The target was an NAD-binding protein from Bacteroidota.

Target sequence: MKYLIIGLGNFGKTLAEELIDKGHEVIGVDNNEHIVDNIKDRISLAYILDATERSSLKALPLDEIDCAIVAIGQSMDSSLRTVAALKELSVKRIYARALDETHQSILGAMNIEKIFIPECYAARIFAEKFSSDIKRR

Starting minibinder: MSEELLKKAAEYAKKYNYEIELEPRKDKKGKKKIFATFTNLSGFGEEKGSPNFKKAYVPFDSAEEIFDYMKKLFNR

All structures and effects described here were computed, and none was confirmed by experiment.

In round 1, Tyr57→Leu probably impaired binding, and the model no longer placed the binder with confidence. On the binder's third strand, Tyr57 had paired its backbone with target Ala46 and rested against target Val36, Lys40, Ala46 and Ile48. Leucine was presumably too small to cover that surface.

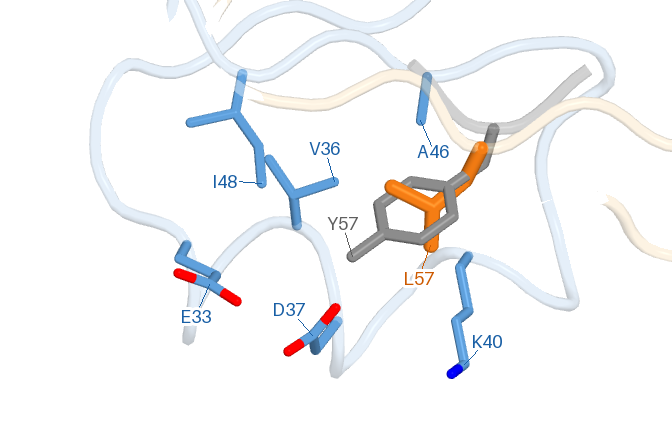
Tyr57→Leu near target Val36, Lys40, Ala46 and Ile48, with the old side chain gray, the new one orange and target residues blue. Each close-up shows one of several predicted models, with close polar atoms joined by dashes; a bond that most other predictions lack is treated as absent in the text.

Round 2 set Arg25→Lys and Ala56→Asp against the incumbent, which held a large predicted advantage. Binder Arg25 had formed a salt bridge with target Asp41, and Ala56 had lain against target Tyr47. The variant had no reliable placement. Burying a carboxylate beside that ring could have been costly, although lysine might also have bridged less well.

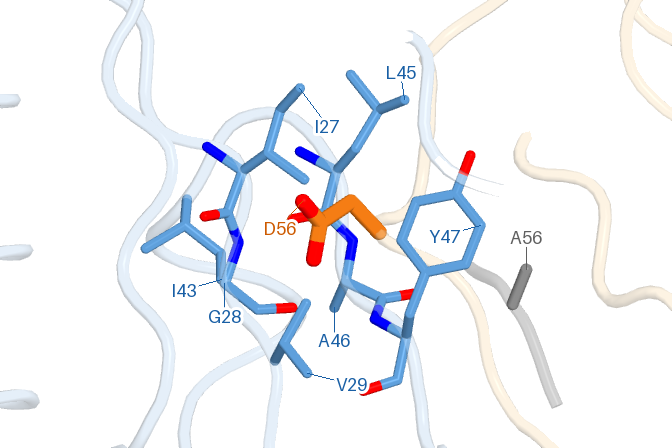
Ala56→Asp, laid onto the earlier design's pose, near target Leu45, Ala46 and Tyr47.

In round 3, Lys28→Arg, Pro51→Glu, Phe53→Tyr and Tyr69→Phe produced much looser predicted binding and an uncertain pose. The binder's Pro51 and Phe53 had touched target Ala59, with Phe53 also covering target Tyr47 and Leu49, so polar groups may have suited this greasy patch poorly. Binder Tyr69 also gave up the hydroxyl that had bonded to target Tyr47.

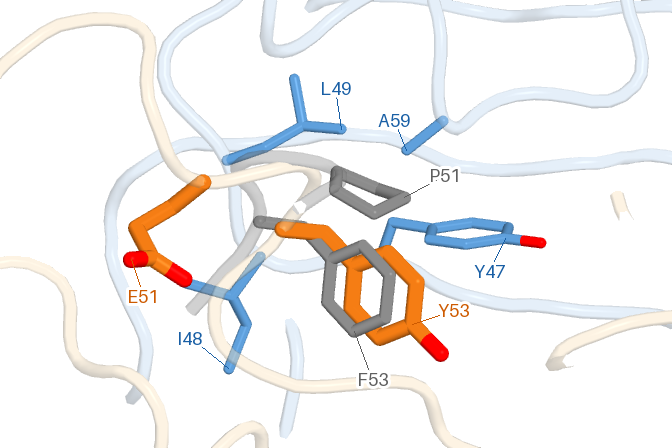
Phe53→Tyr and Pro51→Glu near target Tyr47, Leu49 and Ala59.

Round 4 introduced Phe53→Ile and Lys71→Glu, with a favorable computed effect, and both were kept. Ile53 held target Tyr47 and Leu49 but released Ala59, while binder Phe44 gained contact with target Leu49. The smaller, branched side chain may have let the loop settle better, though position 71, which made no steady target contact, could have contributed indirectly.

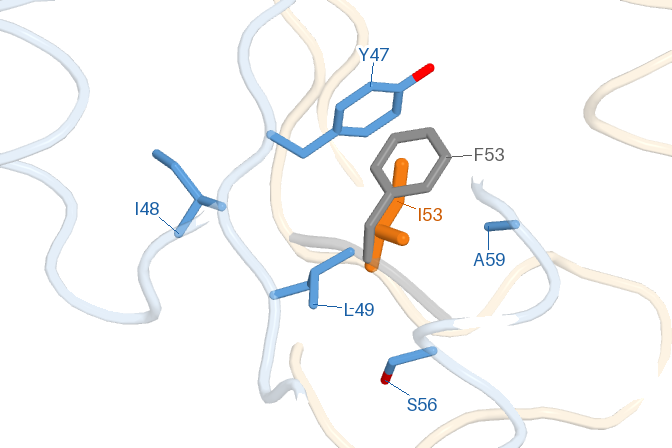
Phe53→Ile near target Tyr47, Leu49 and Ala59.

Judged against the new incumbent, Ala56→Leu in round 5 greatly diminished predicted binding. Leucine still met target Tyr47, but binder Ile53 shifted from target Leu49 to Ala59, and binder Tyr69 picked up target Leu45. In this setting, the added bulk apparently disturbed its neighbors.

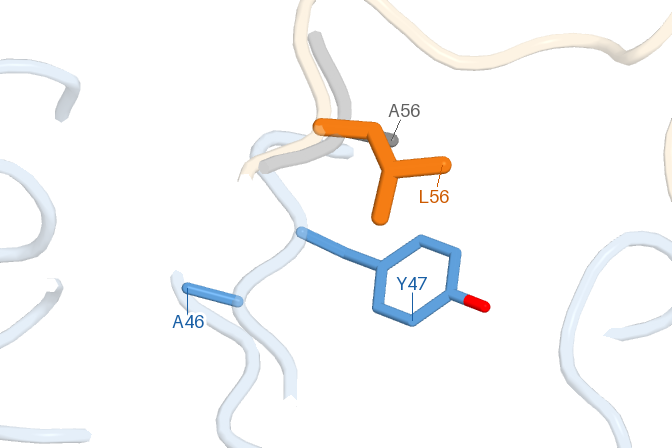
Ala56→Leu beside target Ala46 and Tyr47.

In round 6, the expected effect of Glu47→Phe, Ile53→Lys, Lys55→Gln and Arg76→Ile on affinity was strongly detrimental, with no dependable pose. Lys53 brought a charge to the patch formed by target Tyr47 and Leu49, and Gln55 could not preserve the salt bridge to target Glu33. Binder Glu47 and Arg76 had also touched target Ser55 and Lys58, respectively, leaving several possible causes.

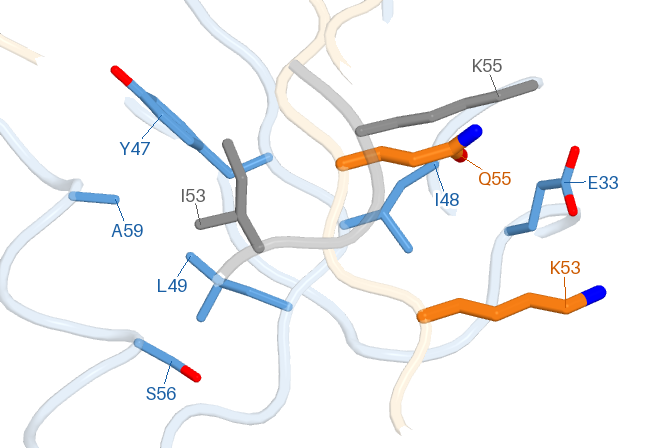
Lys55→Gln and Ile53→Lys near target Glu33, Tyr47, Ile48 and Leu49.

Leu73→Val, in round 7, probably weakened binding. Either side chain on the binder's second helix only grazed target Ala59. However, binder Pro51 and Ile53 moved onto that alanine and Ile53 again left target Leu49, suggesting an indirect cost.

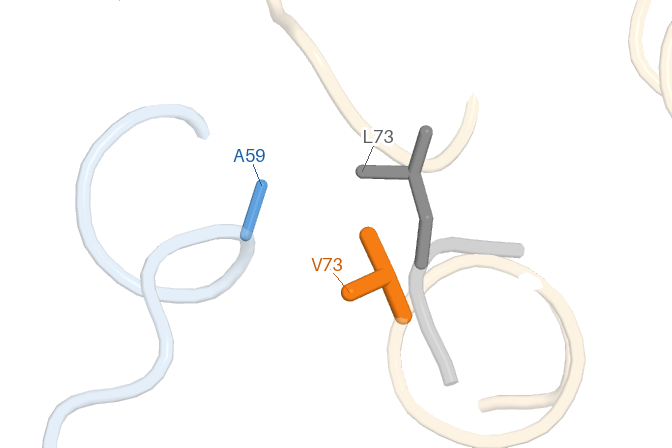
Leu73→Val near target Ala59.

Round 8 compared Arg25→His, Glu47→Ile, Lys54→Arg and Arg76→Ser with the incumbent, and the prediction heavily favored the incumbent. Two salt bridges disappeared: His25 did not engage target Asp41, and Arg54, despite its charge, missed target Glu33 while staying paired with Ile48. Binder positions 47 and 76 lost their contacts too, so the damage may have been cumulative.

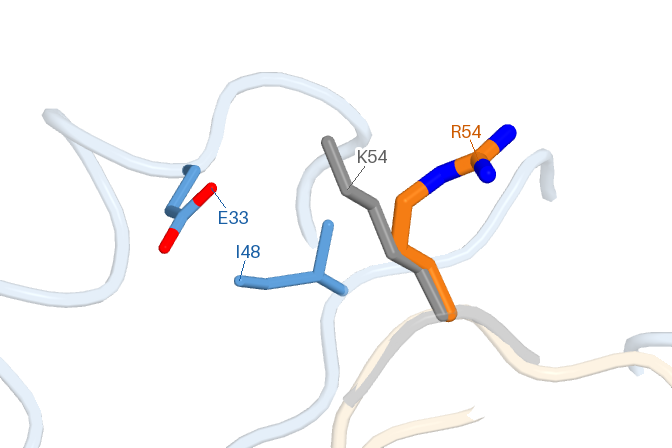
Lys54→Arg near target Glu33 and Ile48.

In round 9, Val58→Gly produced roughly equivalent predicted binding and was not retained. Valine's packing against target Leu45 dwindled to a light touch, but binder Tyr69 reached that leucine and binder Phe35 met target Asp41, perhaps compensating.

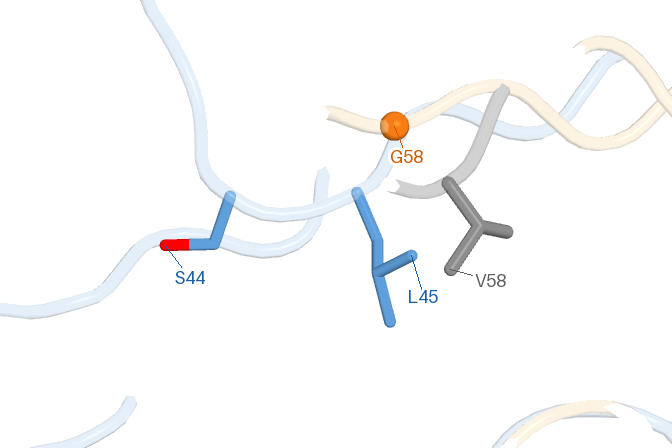
Val58→Gly beside target Ser44 and Leu45.

Round 10 brought Pro59→Gln, which was computed to be favorable and joined the incumbent. Proline had only brushed target Ser44 and Leu45. Glutamine paired its backbone with target Ser44, and its side chain hydrogen-bonded to the backbone of target Asp41 and Ile43. Restoring the amide hydrogen that proline lacks plausibly extended the pairing between the two proteins' strands.

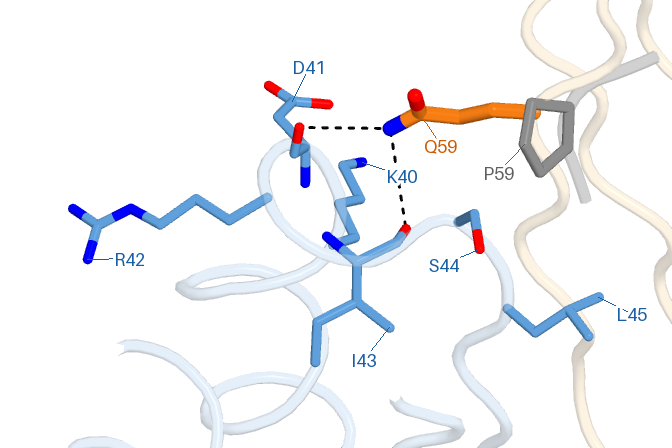
Pro59→Gln near target Asp41, Ile43 and Ser44.

In round 11, Ser2→Asn, Lys28→Val, Val58→Gly and Leu73→Phe conferred improved predicted binding, and all were carried forward. Val28 removed a positive charge near target Arg42, and Phe73 reached target Tyr47. Either might have helped, whereas Asn2 had no steady target contact and Gly58, again scarcely touching target Leu45, had been neutral alone.

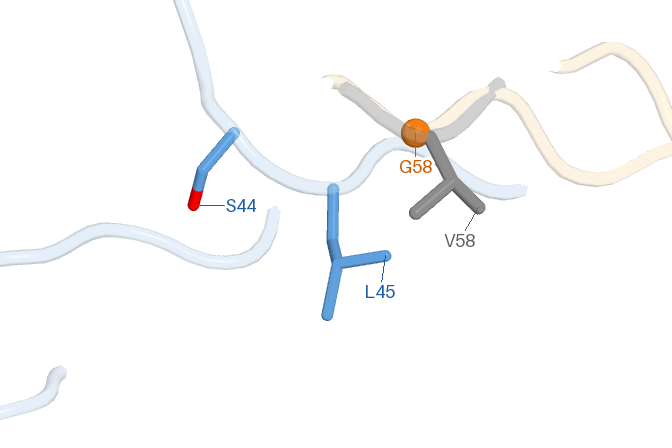
Val58→Gly near target Ser44 and Leu45.

The expected effect of round 12's Tyr18→Phe, Glu21→Lys, Ala56→Leu and Tyr69→Phe was beneficial, making this the incumbent. The contacts did not explain why. Binder positions 18 and 21 had no steady partners, Leu56 still lay on target Tyr47, and Phe69 kept target Leu45 but lost the hydrogen bond to Tyr47. Binder Tyr57 even shed some packing. Leu56 had been costly alone, so changes around it, perhaps Gly58 or Phe69, may have made room.

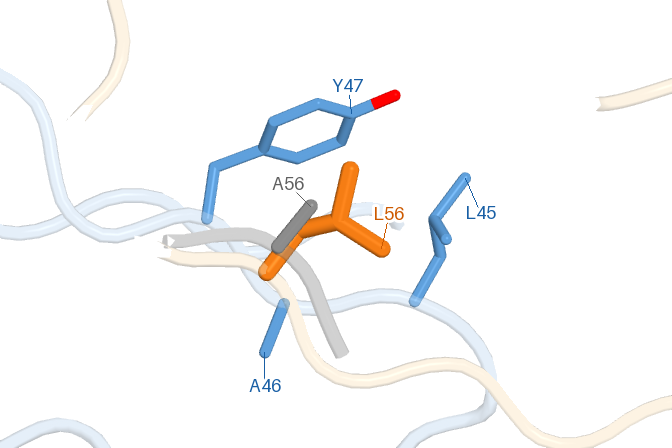
Ala56→Leu near target Leu45, Ala46 and Tyr47.

In round 13, Lys54→Tyr, Gly58→Asn, Phe73→Trp and Arg76→Tyr probably impaired binding severely. Tyr54 forfeited the salt bridge to target Glu33, binder Gln59 lost its bond to target Ile43, and Tyr76 moved from target Ala59 to Lys58. Asn58 gained target Leu45, and Trp73 engaged target Tyr47 and Ala59, but these additions apparently could not offset the losses.

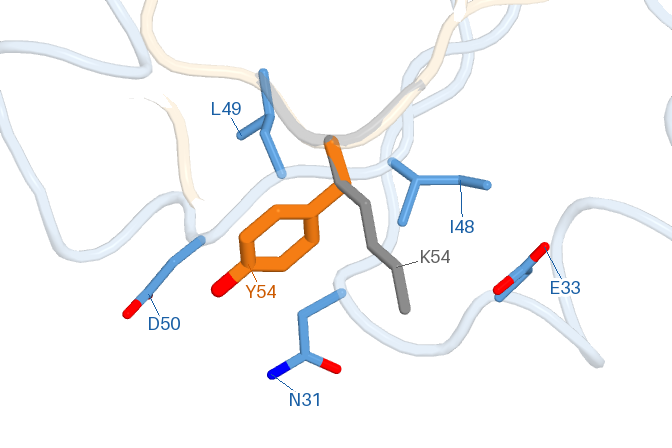
Lys54→Tyr near target Glu33 and Ile48.

Round 14 matched Asn52→Lys and Gly58→Pro against the incumbent, which was far ahead in predicted binding. Asn52's side chain had hydrogen-bonded to target Ser55 and Ser56; lysine kept only the backbone bond to Ser56. Pro58 touched target Leu45 but may have distorted the binder strand, since neighboring Gln59 lost its bonds to target Lys40 and Asp41.

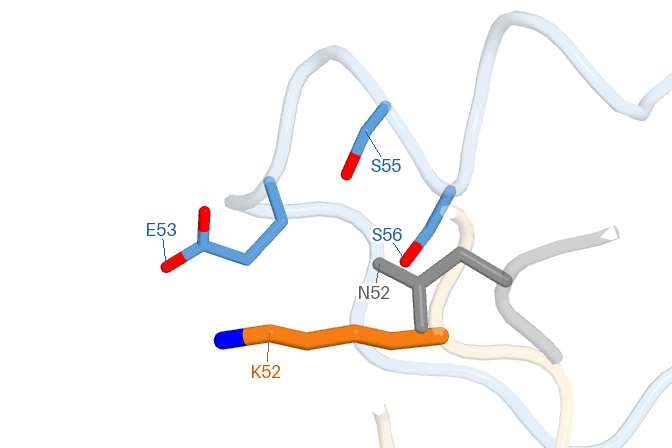
Asn52→Lys near target Ser55 and Ser56.

In round 15, Val28→Lys and Phe73→Tyr produced much looser modelled binding. Val28 had by then settled against target Asp41, a contact lysine lost while possibly restoring repulsion from target Arg42. Tyr73, like phenylalanine, only skimmed target Tyr47 and Ala59, although a cost from its hydroxyl could not be excluded.

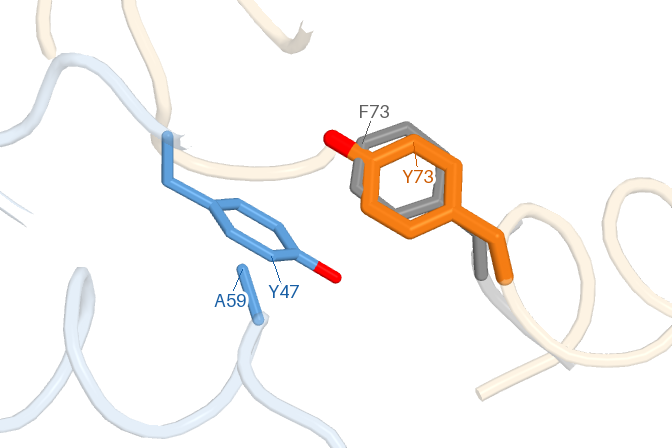
Phe73→Tyr near target Tyr47 and Ala59.

Round 16 combined Phe35→Met, Tyr57→Leu, Phe69→Tyr and Arg76→Gly, with a strongly unfavorable predicted effect. Leu57 stayed paired with target Ala46 but lost tyrosine's packing on target Val36 and Lys40 and its hydrogen bond to Asp37, echoing round 1. Gly76 released target Ala59, Met35 remained marginal, and Tyr69 regained its bond to target Tyr47 without rescuing the variant.

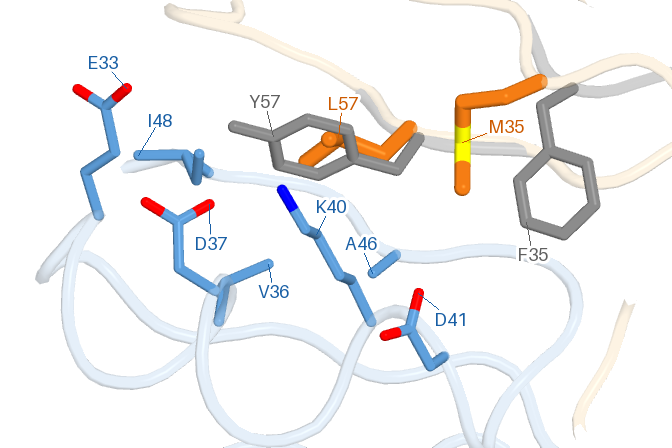
Tyr57→Leu and Phe35→Met near target Val36, Asp37, Lys40 and Asp41.

The best design was therefore that of round 12, with a confidently modelled interface and far better predicted binding than the start.

Final minibinder: MNEELLKKAAEYAKKYNFEIKLEPRKDVKGKKKIFATFTNLSGFGEEKGSPNIKKLYGQFDSAEEIFDFMEKFFNR

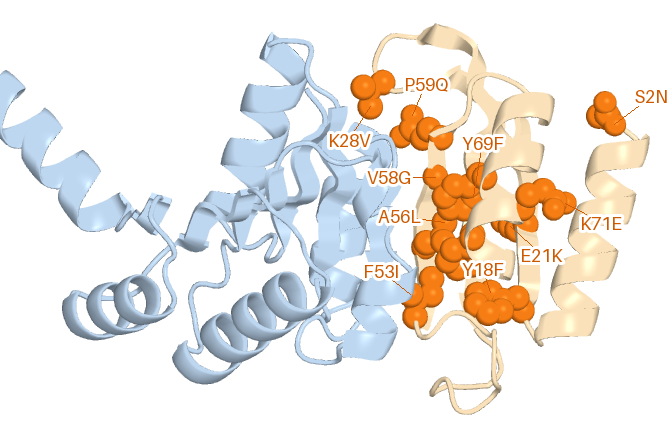
The final complex, with the target pale blue, the binder pale orange and side chains that differ from the start as orange spheres.

Overall, the predictions favored a binder strand paired with target Ser44, Ala46 and Ile48. The clearest preferences, each tested alone, were tyrosine over leucine at binder position 57, lying on target Val36 and Lys40, and glutamine over proline at 59, bonding to the target backbone. Grouped substitutions supported hydrophobic Ile53 on target Tyr47 and Leu49, Asn52 beside target Ser55 and Ser56, and uncharged Val28 near target Asp41. Positive side chains met the target's acids: Lys54 and Lys55 at Glu33, Arg25 at Asp41, and the untested Lys72 at Glu64. Leucine at binder position 56 depended on its surroundings, while 58 needed no side chain. The predictions argued for avoiding charge at binder positions 53 and 56, proline at 58 or 59, valine at 73, and the loss of those salt bridges.